Biochemist: The target is an HTH lysR-type domain-containing protein from Pseudomonadota: MSDKRLLVFYTVAKVLSFTKAAKKLHMTQPAVTFQVRQLEEKFDLKLFDRKQNRIYLTEAGQKAFYYADKIFNLNNEMQHELKILSDEQNTSINLGGSTTVAQYLLPLLLKGFLKEYPF

The starting nanobody, numbered sequentially along its chain, is: QVQLQESGGGLVQAGGSLRLSCAASGRTSYIFYLGWFRQAPGKEREFVATIIRFAGPTYYTDSVKGRFTISRDNAKNTVYLQMNSLKPDDTAVYYCAATPIPDIDISLPEDYDYWGQGTQVTVSS

Predicted complex (target, then binder):
């Protein structure tokens, strides 16, 4: 499954709106709808229902969102940990006074990141 | 569209147990979170516990962990709150709450769309 198709589904599910998801993704609404339909065709399941001007997750859509949320949260964790490692490696290569600055800045960046991504 | 009906409240002595039930009716297949809040006199409505309807972990506020257990019976569209080792501080009106929206703050009452009428739990010392 491509990351783009799952990301489009995930974004629609978070806001329960194809139009709002299109804005967040910088896509047209028909392009968002197409990506969702391709995902639904792959599994032969509807992931959304439309009732009286609202959309809802079907049972399949609820399960797909639950696992998509775990996948994207784990991906974000991985990217964060690799970014920290990359920054440490660059700081260690340059043995000047930069080690003290890196040790001071890293905890502040981590605290900022944890505040932005609460459960 | 979704109606929630609580039951099982009452008067109990400290250290006792109660089991609350919340029966959901209507378009229940769209519910994502179904859970419990409580409100003591003069206080704000407080998160107690919630569960994802089809899958996933249970969630609890810290003051009830180890004493309260949330569970579900999806065939009956019902969630239960087993409350053990009750304390006078647990005295409150307990409300069932539900939302179809997955990306919420589960602890904020304003993020839930559907509410029951509440059931009184009174814990005497």
């Amino acid at each position: 499954m491509s990351d783009k198709r799952l990301l489009v589904f995930y974004t629609v599910a978070k806001v329960l709106s194809f139009t709002k998801a299109a804005k967040k993704l910088h896509m047209t609404q028909p392009a968002v709808t197409f990506q969702v339909r391709q995902l639904e065709e792959k599994f032969d399941l509807k992931l959304f229902d439309r009732k009286q001007n609202r959309i809802y997750l079907t049972e399949a859509g609820q399960k797909a969102f639950y696992y998509a949320d775990k996948i994207f949260n784990l991906n974000n964790e991985m990217q964060h940990e690799l970014k920290i490692l990359s920054d440490e490696q660059n700081t260690s290569i340059n043995l000047g006074g930069s080690t003290t600055v890196a040790q001071y800045l890293l905890p502040l960046l981590l605290k900022g990141f944890l505040k932005e991504y609460p459960f | 569209q979704v109606q929630l009906q609580e039951s099982g409240g009452g008067l109990v002595q400290a250290g006792g147990s109660l089991r609350l039930s919340c029966a959901a009716s209507g378009r229940t297949s769209y519910i994502f979170y179904l859970g419990w809040f409580r409100q003591a006199p003069g206080k704000e409505r407080e998160f107690v516990a919630t569960i994802i309807r089809f899958a996933g972990p249970t969630y609890y506020t810290d003051s009830v962990k180890g004493r309260f257990t949330i569970s579900r019976d999806n065939a009956k569209n019902t969630v239960y709150l087993q409350m053990n080792s009750l304390k006078p501080d647990d005295t409150a009106v307990y409300y069932c709450a539900a939302t179809p929206i997955p990306d919420i703050d589960i602890s904020l009452p304003e993020d839930y769309d559907y509410w029951g009428q509440g059931t009184q739990v009174t814990v005497s010392s």

Structural biologist: All the structures and binding effects here come from computation rather than measurement.

Biochemist: What does I to H at position 31, in the binder's CDR1, do?

Structural biologist: The starting design has no reliable placement on the target, so I31 has no contacts to assign. With histidine, predicted binding is weaker. This design cannot be placed reliably either, which leaves the loss unexplained. The starting sequence remains our template.

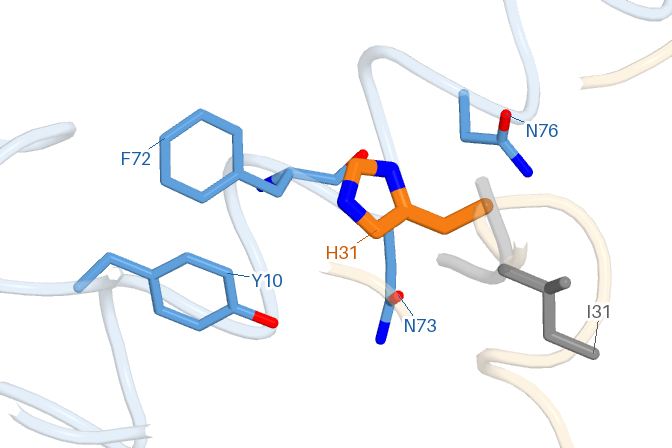
I to H at position 31, with the old binder laid onto the new pose, the old side chain gray, the new one orange, and target Y10, F72, N73 and N76 blue. Throughout, dashed lines are the polar contacts of just the one model drawn; the discussion ignores those that don't recur across predictions.

Biochemist: And A to M at position 55, in CDR2?

Structural biologist: A55 likewise has no assignable partners. The change is computed to be favorable, and this design becomes the template. The binder now takes a defined pose, with M55 against the target's helical residues K63, Y66 and Y67. Its long, flexible side chain probably reaches nonpolar surface that alanine cannot.

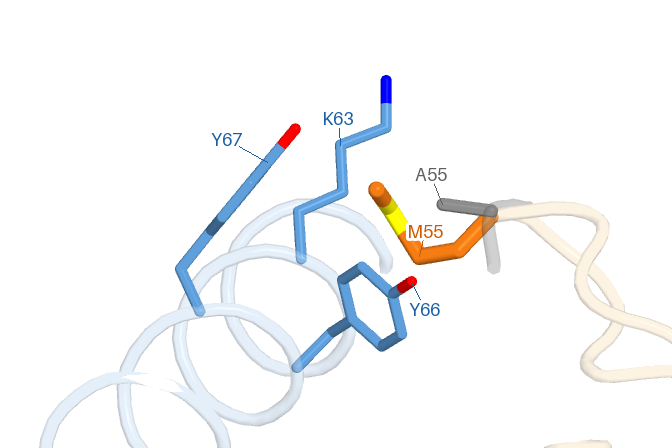
A to M at position 55, with target K63, Y66 and Y67.

Biochemist: What about F to V at position 32, in CDR1?

Structural biologist: F32 rests against target Q62 and F65. Predicted affinity is essentially unchanged, so the template keeps phenylalanine. Valine retains the Q62 contact without reaching F65, suggesting that a smaller hydrophobic group can suffice in this setting.

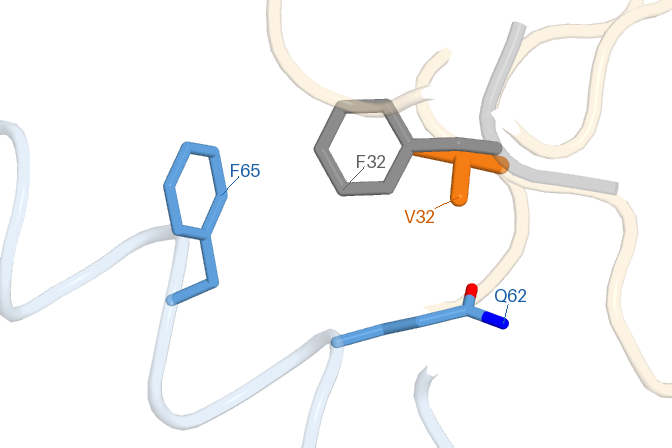
F to V at position 32, with target Q62 and F65.

Biochemist: Suppose CDR2 takes both F to L at position 54 and M to P at position 55.

Structural biologist: In the template, F54 touches target E59 and Q62, while M55 covers K63, Y66 and Y67. The modelled interface deteriorates sharply, and the pair is dropped. No dependable pose remains. Lost packing or an altered loop shape could be responsible, but this design cannot separate the two changes.

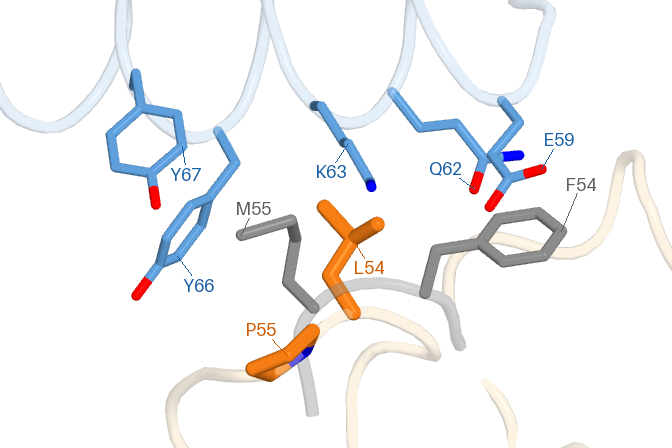
F to L at position 54 and M to P at position 55, with target E59, Q62, K63, Y66 and Y67.

Biochemist: What does M to P at position 55 do alone?

Structural biologist: It replaces the same methionine on target K63, Y66 and Y67, and is predicted to diminish binding, though less than the pair. The pose again becomes uncertain. Proline is short and restricts the backbone, so it probably cannot reproduce methionine's reach. M55 stays.

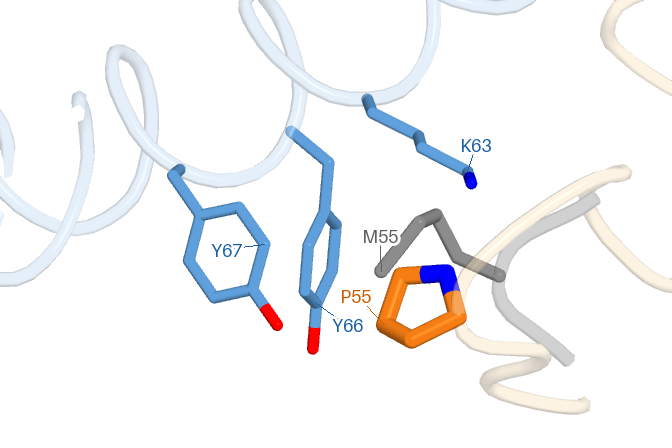
M to P at position 55, with target K63, Y66 and Y67.

Biochemist: How does F to S at position 32 fare?

Structural biologist: That removes the ring lying against target Q62 and F65. Predicted affinity decreases greatly, and the binder has no trustworthy placement. Since valine is tolerated, the likely trouble is that serine, small and polar, offers too little hydrophobic surface. The template keeps F32.

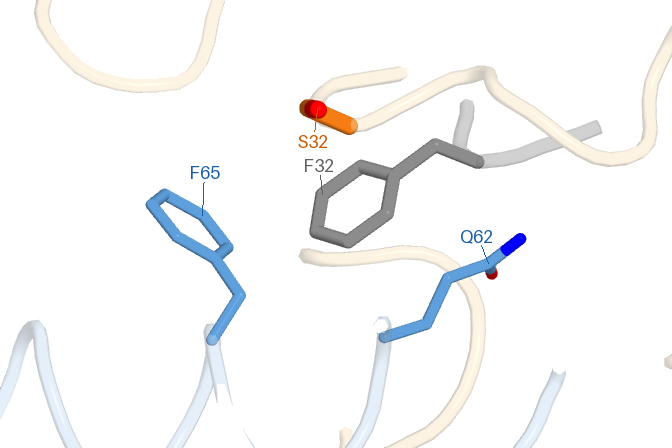
F to S at position 32, with target Q62 and F65.

Biochemist: In CDR3, what comes of I to R at position 101?

Structural biologist: I101 only grazes target L16. Predicted binding is stronger with arginine, and R101 joins the template. It too makes just a glancing contact with L16, so the contacts do not explain the gain.

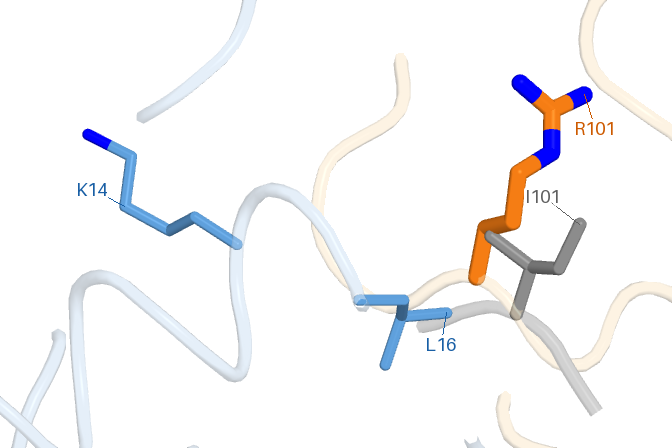
I to R at position 101, with target K14 and L16.

Biochemist: What about Y to F at position 30 together with P to F at position 102?

Structural biologist: Y30, in CDR1, hydrogen-bonds to target D49 and lies against the strand residues D49, K51 and Y56. P102, in CDR3, nestles among target L16, L57 and F65. The pair is computed to be highly unfavorable and is not kept. No reliable pose survives. One change deletes a hydrogen-bonding hydroxyl and the other puts a bulky ring in a compact residue's place, so either or both could be responsible.

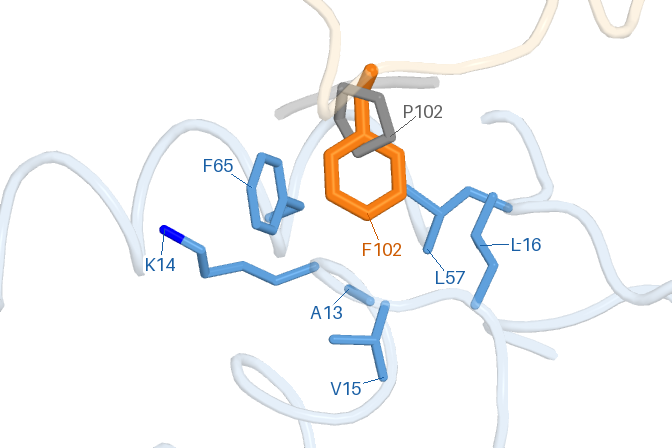
P to F at position 102, with target A13, K14, V15, L16, L57 and F65.

Biochemist: And Y to R at position 30?

Structural biologist: The tyrosine supplies that hydrogen bond to target D49, along with packing against K51 and Y56. With arginine, predicted binding is much weaker, and the binder's placement is unresolved. Arginine could in principle pair with D49, but it lacks the aromatic ring and may be repelled by K51. Y30 stays.

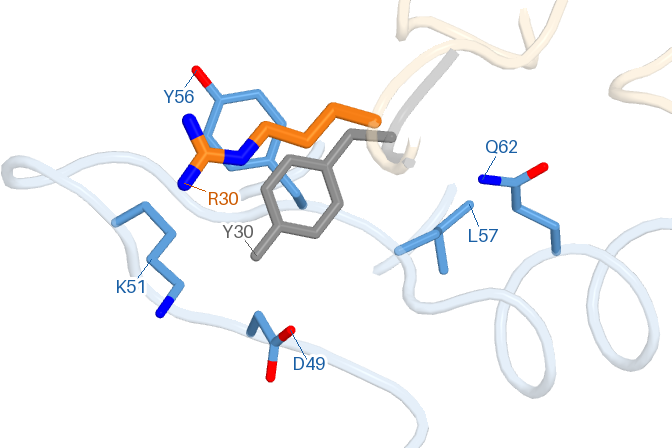
Y to R at position 30, with the variant laid onto the earlier design's pose beside target D49, K51, Y56, L57 and Q62.

Biochemist: What happens with F to H at position 32?

Structural biologist: A different ring replaces the one touching target Q62 and F65. This is predicted to diminish binding severely, leaving no dependable pose, so F32 remains. Histidine is considerably more polar than phenylalanine. Taken with serine and valine, it suggests that a ring cannot make up for lost hydrophobic character here.

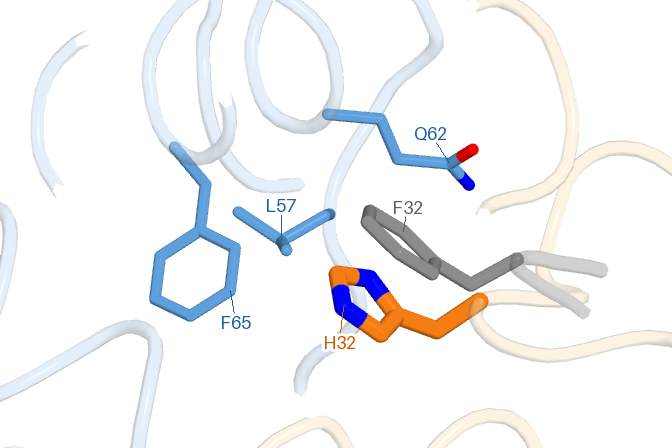
F to H at position 32, with target L57, Q62 and F65.

Biochemist: What does F to L at position 54 do alone?

Structural biologist: F54 sits against target E59 and Q62. Predicted affinity increases greatly, and this design becomes the template. L54 lies against E59 and K63. Meanwhile, binder R53 gains a salt bridge to target E59 and binder R101 settles onto target L16, although binder R27 loses its hydrogen bond to target Q52. The smaller leucine may let CDR2 seat so that the charges can pair. This same change was part of the unfavorable pair with proline at position 55, which shows how a combination can hide a useful substitution.

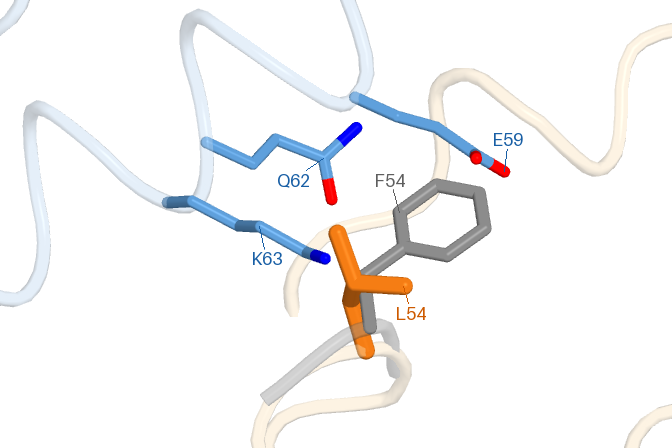
F to L at position 54, with target E59, Q62 and K63.

Biochemist: How about L to N at position 54?

Structural biologist: L54 has those contacts with target E59 and K63. The modelled interface deteriorates, and leucine is retained. Asparagine only brushes E59, Q62 and K63, though binder Y30 gains a backbone hydrogen bond to target Q62. Similar in size to leucine but polar, asparagine is probably a poorer partner for the hydrocarbon stretches of those side chains.

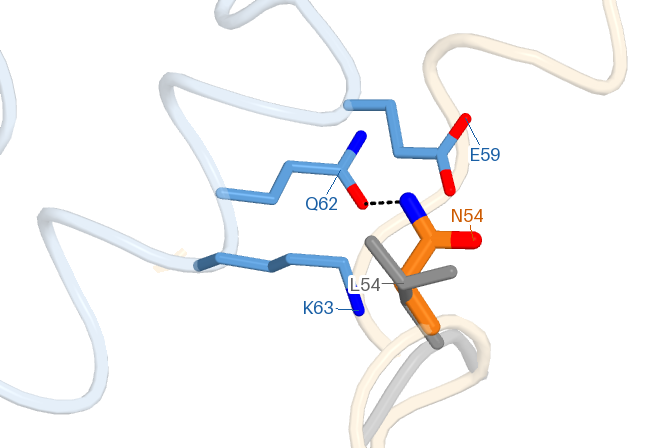
L to N at position 54, with target E59, Q62 and K63.

Biochemist: And L to Y at position 54?

Structural biologist: Again we start from leucine against target E59 and K63. Tyrosine is computed to be strongly unfavorable, so L54 stays. Y54 touches E59 and Q62, as phenylalanine does, and the salt bridge from binder R53 to E59 disappears. Both aromatic versions lack that bridge, suggesting that a large ring here interferes with it.

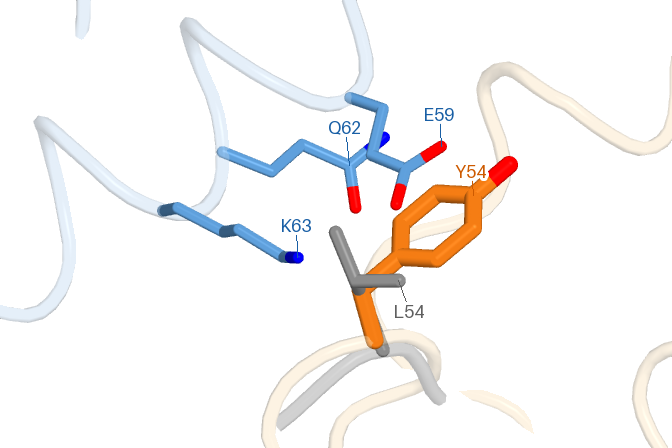
L to Y at position 54, with target E59, Q62 and K63.

Biochemist: What follows from P to D at position 57 with D to Y at position 103?

Structural biologist: P57, in CDR2, leans on target Y66, while D103, in CDR3, touches target K14 and forms a salt bridge with it. Together the changes are predicted to boost binding, and both enter the template. D57 keeps the Y66 contact, adds a hydrogen bond to it and forms a salt bridge with target K70. Y103 gives up the charge pairing but lies against both K14 and target F65. The new polar bonds, the broader aromatic packing or both could account for the gain, since neither change is seen alone.

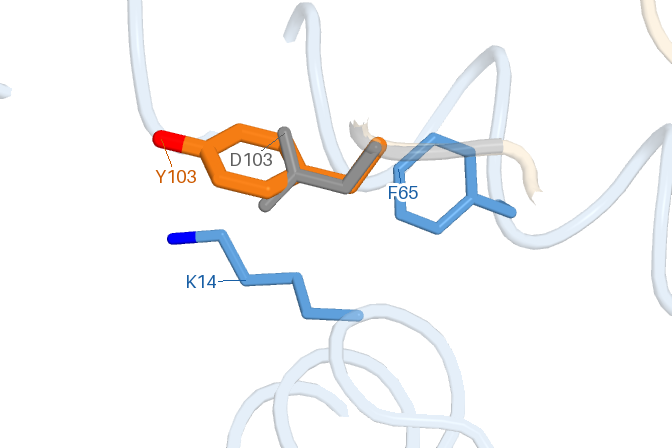
D to Y at position 103, with target K14 and F65.

Biochemist: How does F to L at position 32 compare?

Structural biologist: F32 still contacts target Q62 and F65. Predicted affinity decreases, and phenylalanine stays. Leucine keeps only Q62, and binder Y103 also loses its contact with F65, so the ring may help organize an aromatic cluster. Valine also misses F65 without a penalty, but in a template lacking Y103. The difference could reflect that context or side-chain shape.

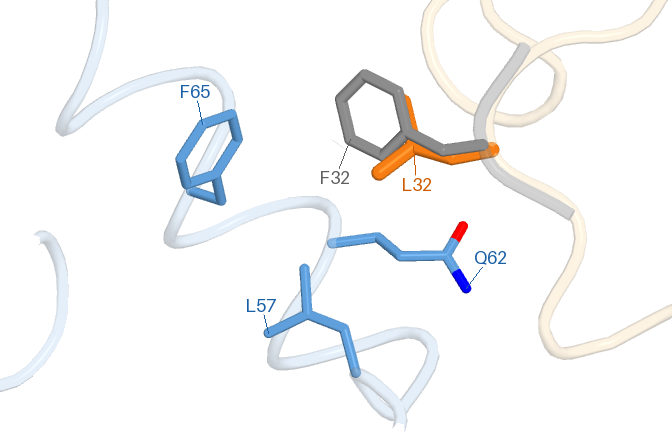
F to L at position 32, with target L57, Q62 and F65.

Biochemist: What about P to I at position 102?

Structural biologist: P102 sits among target L16, L57 and F65. The modelled interface deteriorates badly, so the template keeps proline. Isoleucine still touches L57 and F65 but trades L16 for A13. Elsewhere, binder F32 and Y103 both come away from target F65, and binder D57 loses its salt bridge to target K70. Proline's compact, rigid ring probably holds CDR3 in a shape that lets the other loops seat too.

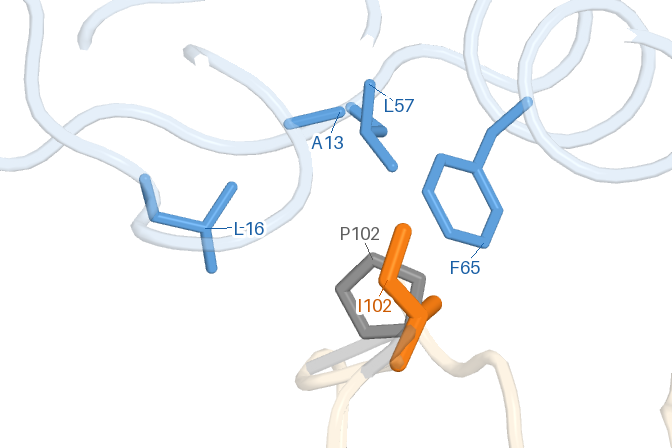
P to I at position 102, with target A13, L16, L57 and F65.

Biochemist: And I to L at position 52, in CDR2?

Structural biologist: I52 rests on target Y66. Predicted binding is about the same, and isoleucine is retained. Leucine also contacts Y66, so either isomer seems to supply suitable nonpolar surface. The salt bridge between binder D57 and target K70 is lost, which suggests that this bridge is not essential.

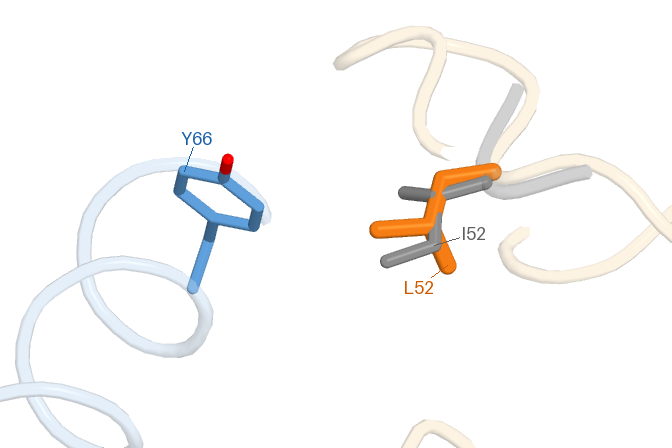
I to L at position 52, with target Y66.

Biochemist: What does F to Y at position 32 do?

Structural biologist: It adds a hydroxyl to the ring against target Q62 and F65. The change is computed to be roughly neutral, and the template keeps F32. Tyrosine preserves both contacts, probably because it offers the same six-membered ring while its hydroxyl finds room.

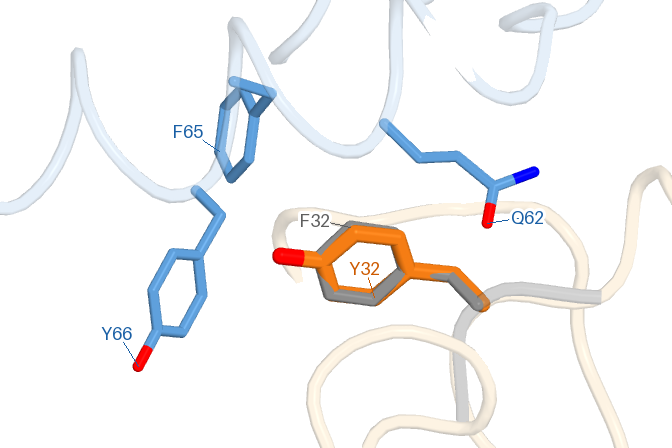
F to Y at position 32, with target Q62, F65 and Y66.

Biochemist: Which design comes out best overall?

Structural biologist: The one carrying L54, M55, D57, R101 and Y103. Its predicted binding is far stronger than the starting design's, and its interface is modelled with confidence. Its sequence is: QVQLQESGGGLVQAGGSLRLSCAASGRTSYIFYLGWFRQAPGKEREFVATIIRLMGDTYYTDSVKGRFTISRDNAKNTVYLQMNSLKPDDTAVYYCAATPRPYIDISLPEDYDYWGQGTQVTVSS

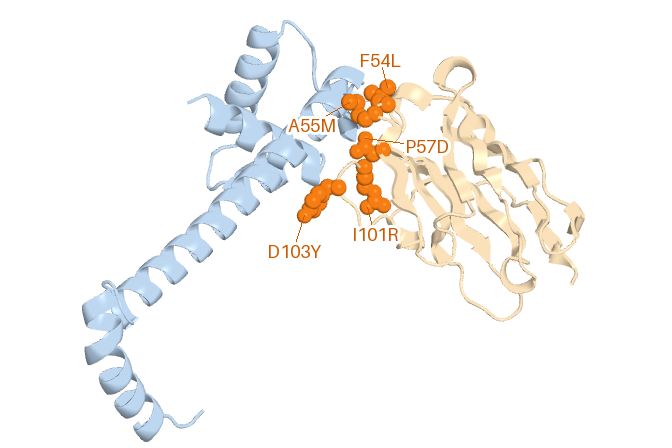
The whole final complex, with the target pale blue, the binder pale orange and the side chains that differ from the start as orange spheres.

Biochemist: So what does this target want from a binder?

Structural biologist: Along the target's helical face from E59 to K70, the predictions favor aliphatic packing from CDR2, flanked by charged partners. That means leucine at binder position 54, methionine at 55, and isoleucine or leucine at 52, with R53 pairing with target E59. Binder D57 and Y103 are favored together, reaching target Y66 and K70 on one side and K14 and F65 on the other.

Around target F65, they favor phenylalanine or tyrosine at binder position 32 and proline at 102. Arginine is preferred to isoleucine at 101, for unclear reasons. On the target's strands, they favor keeping binder Y30, which offers both a ring and a hydrogen bond to D49.

The choices computed to be unfavorable in the binder include serine, histidine or leucine at 32, aromatic rings or asparagine at 54, proline at 55, arginine at 30, histidine at 31 and isoleucine at 102. Hydrophobicity alone is not enough, as the predictions favor side chains whose size and shape also preserve their neighbors' contacts.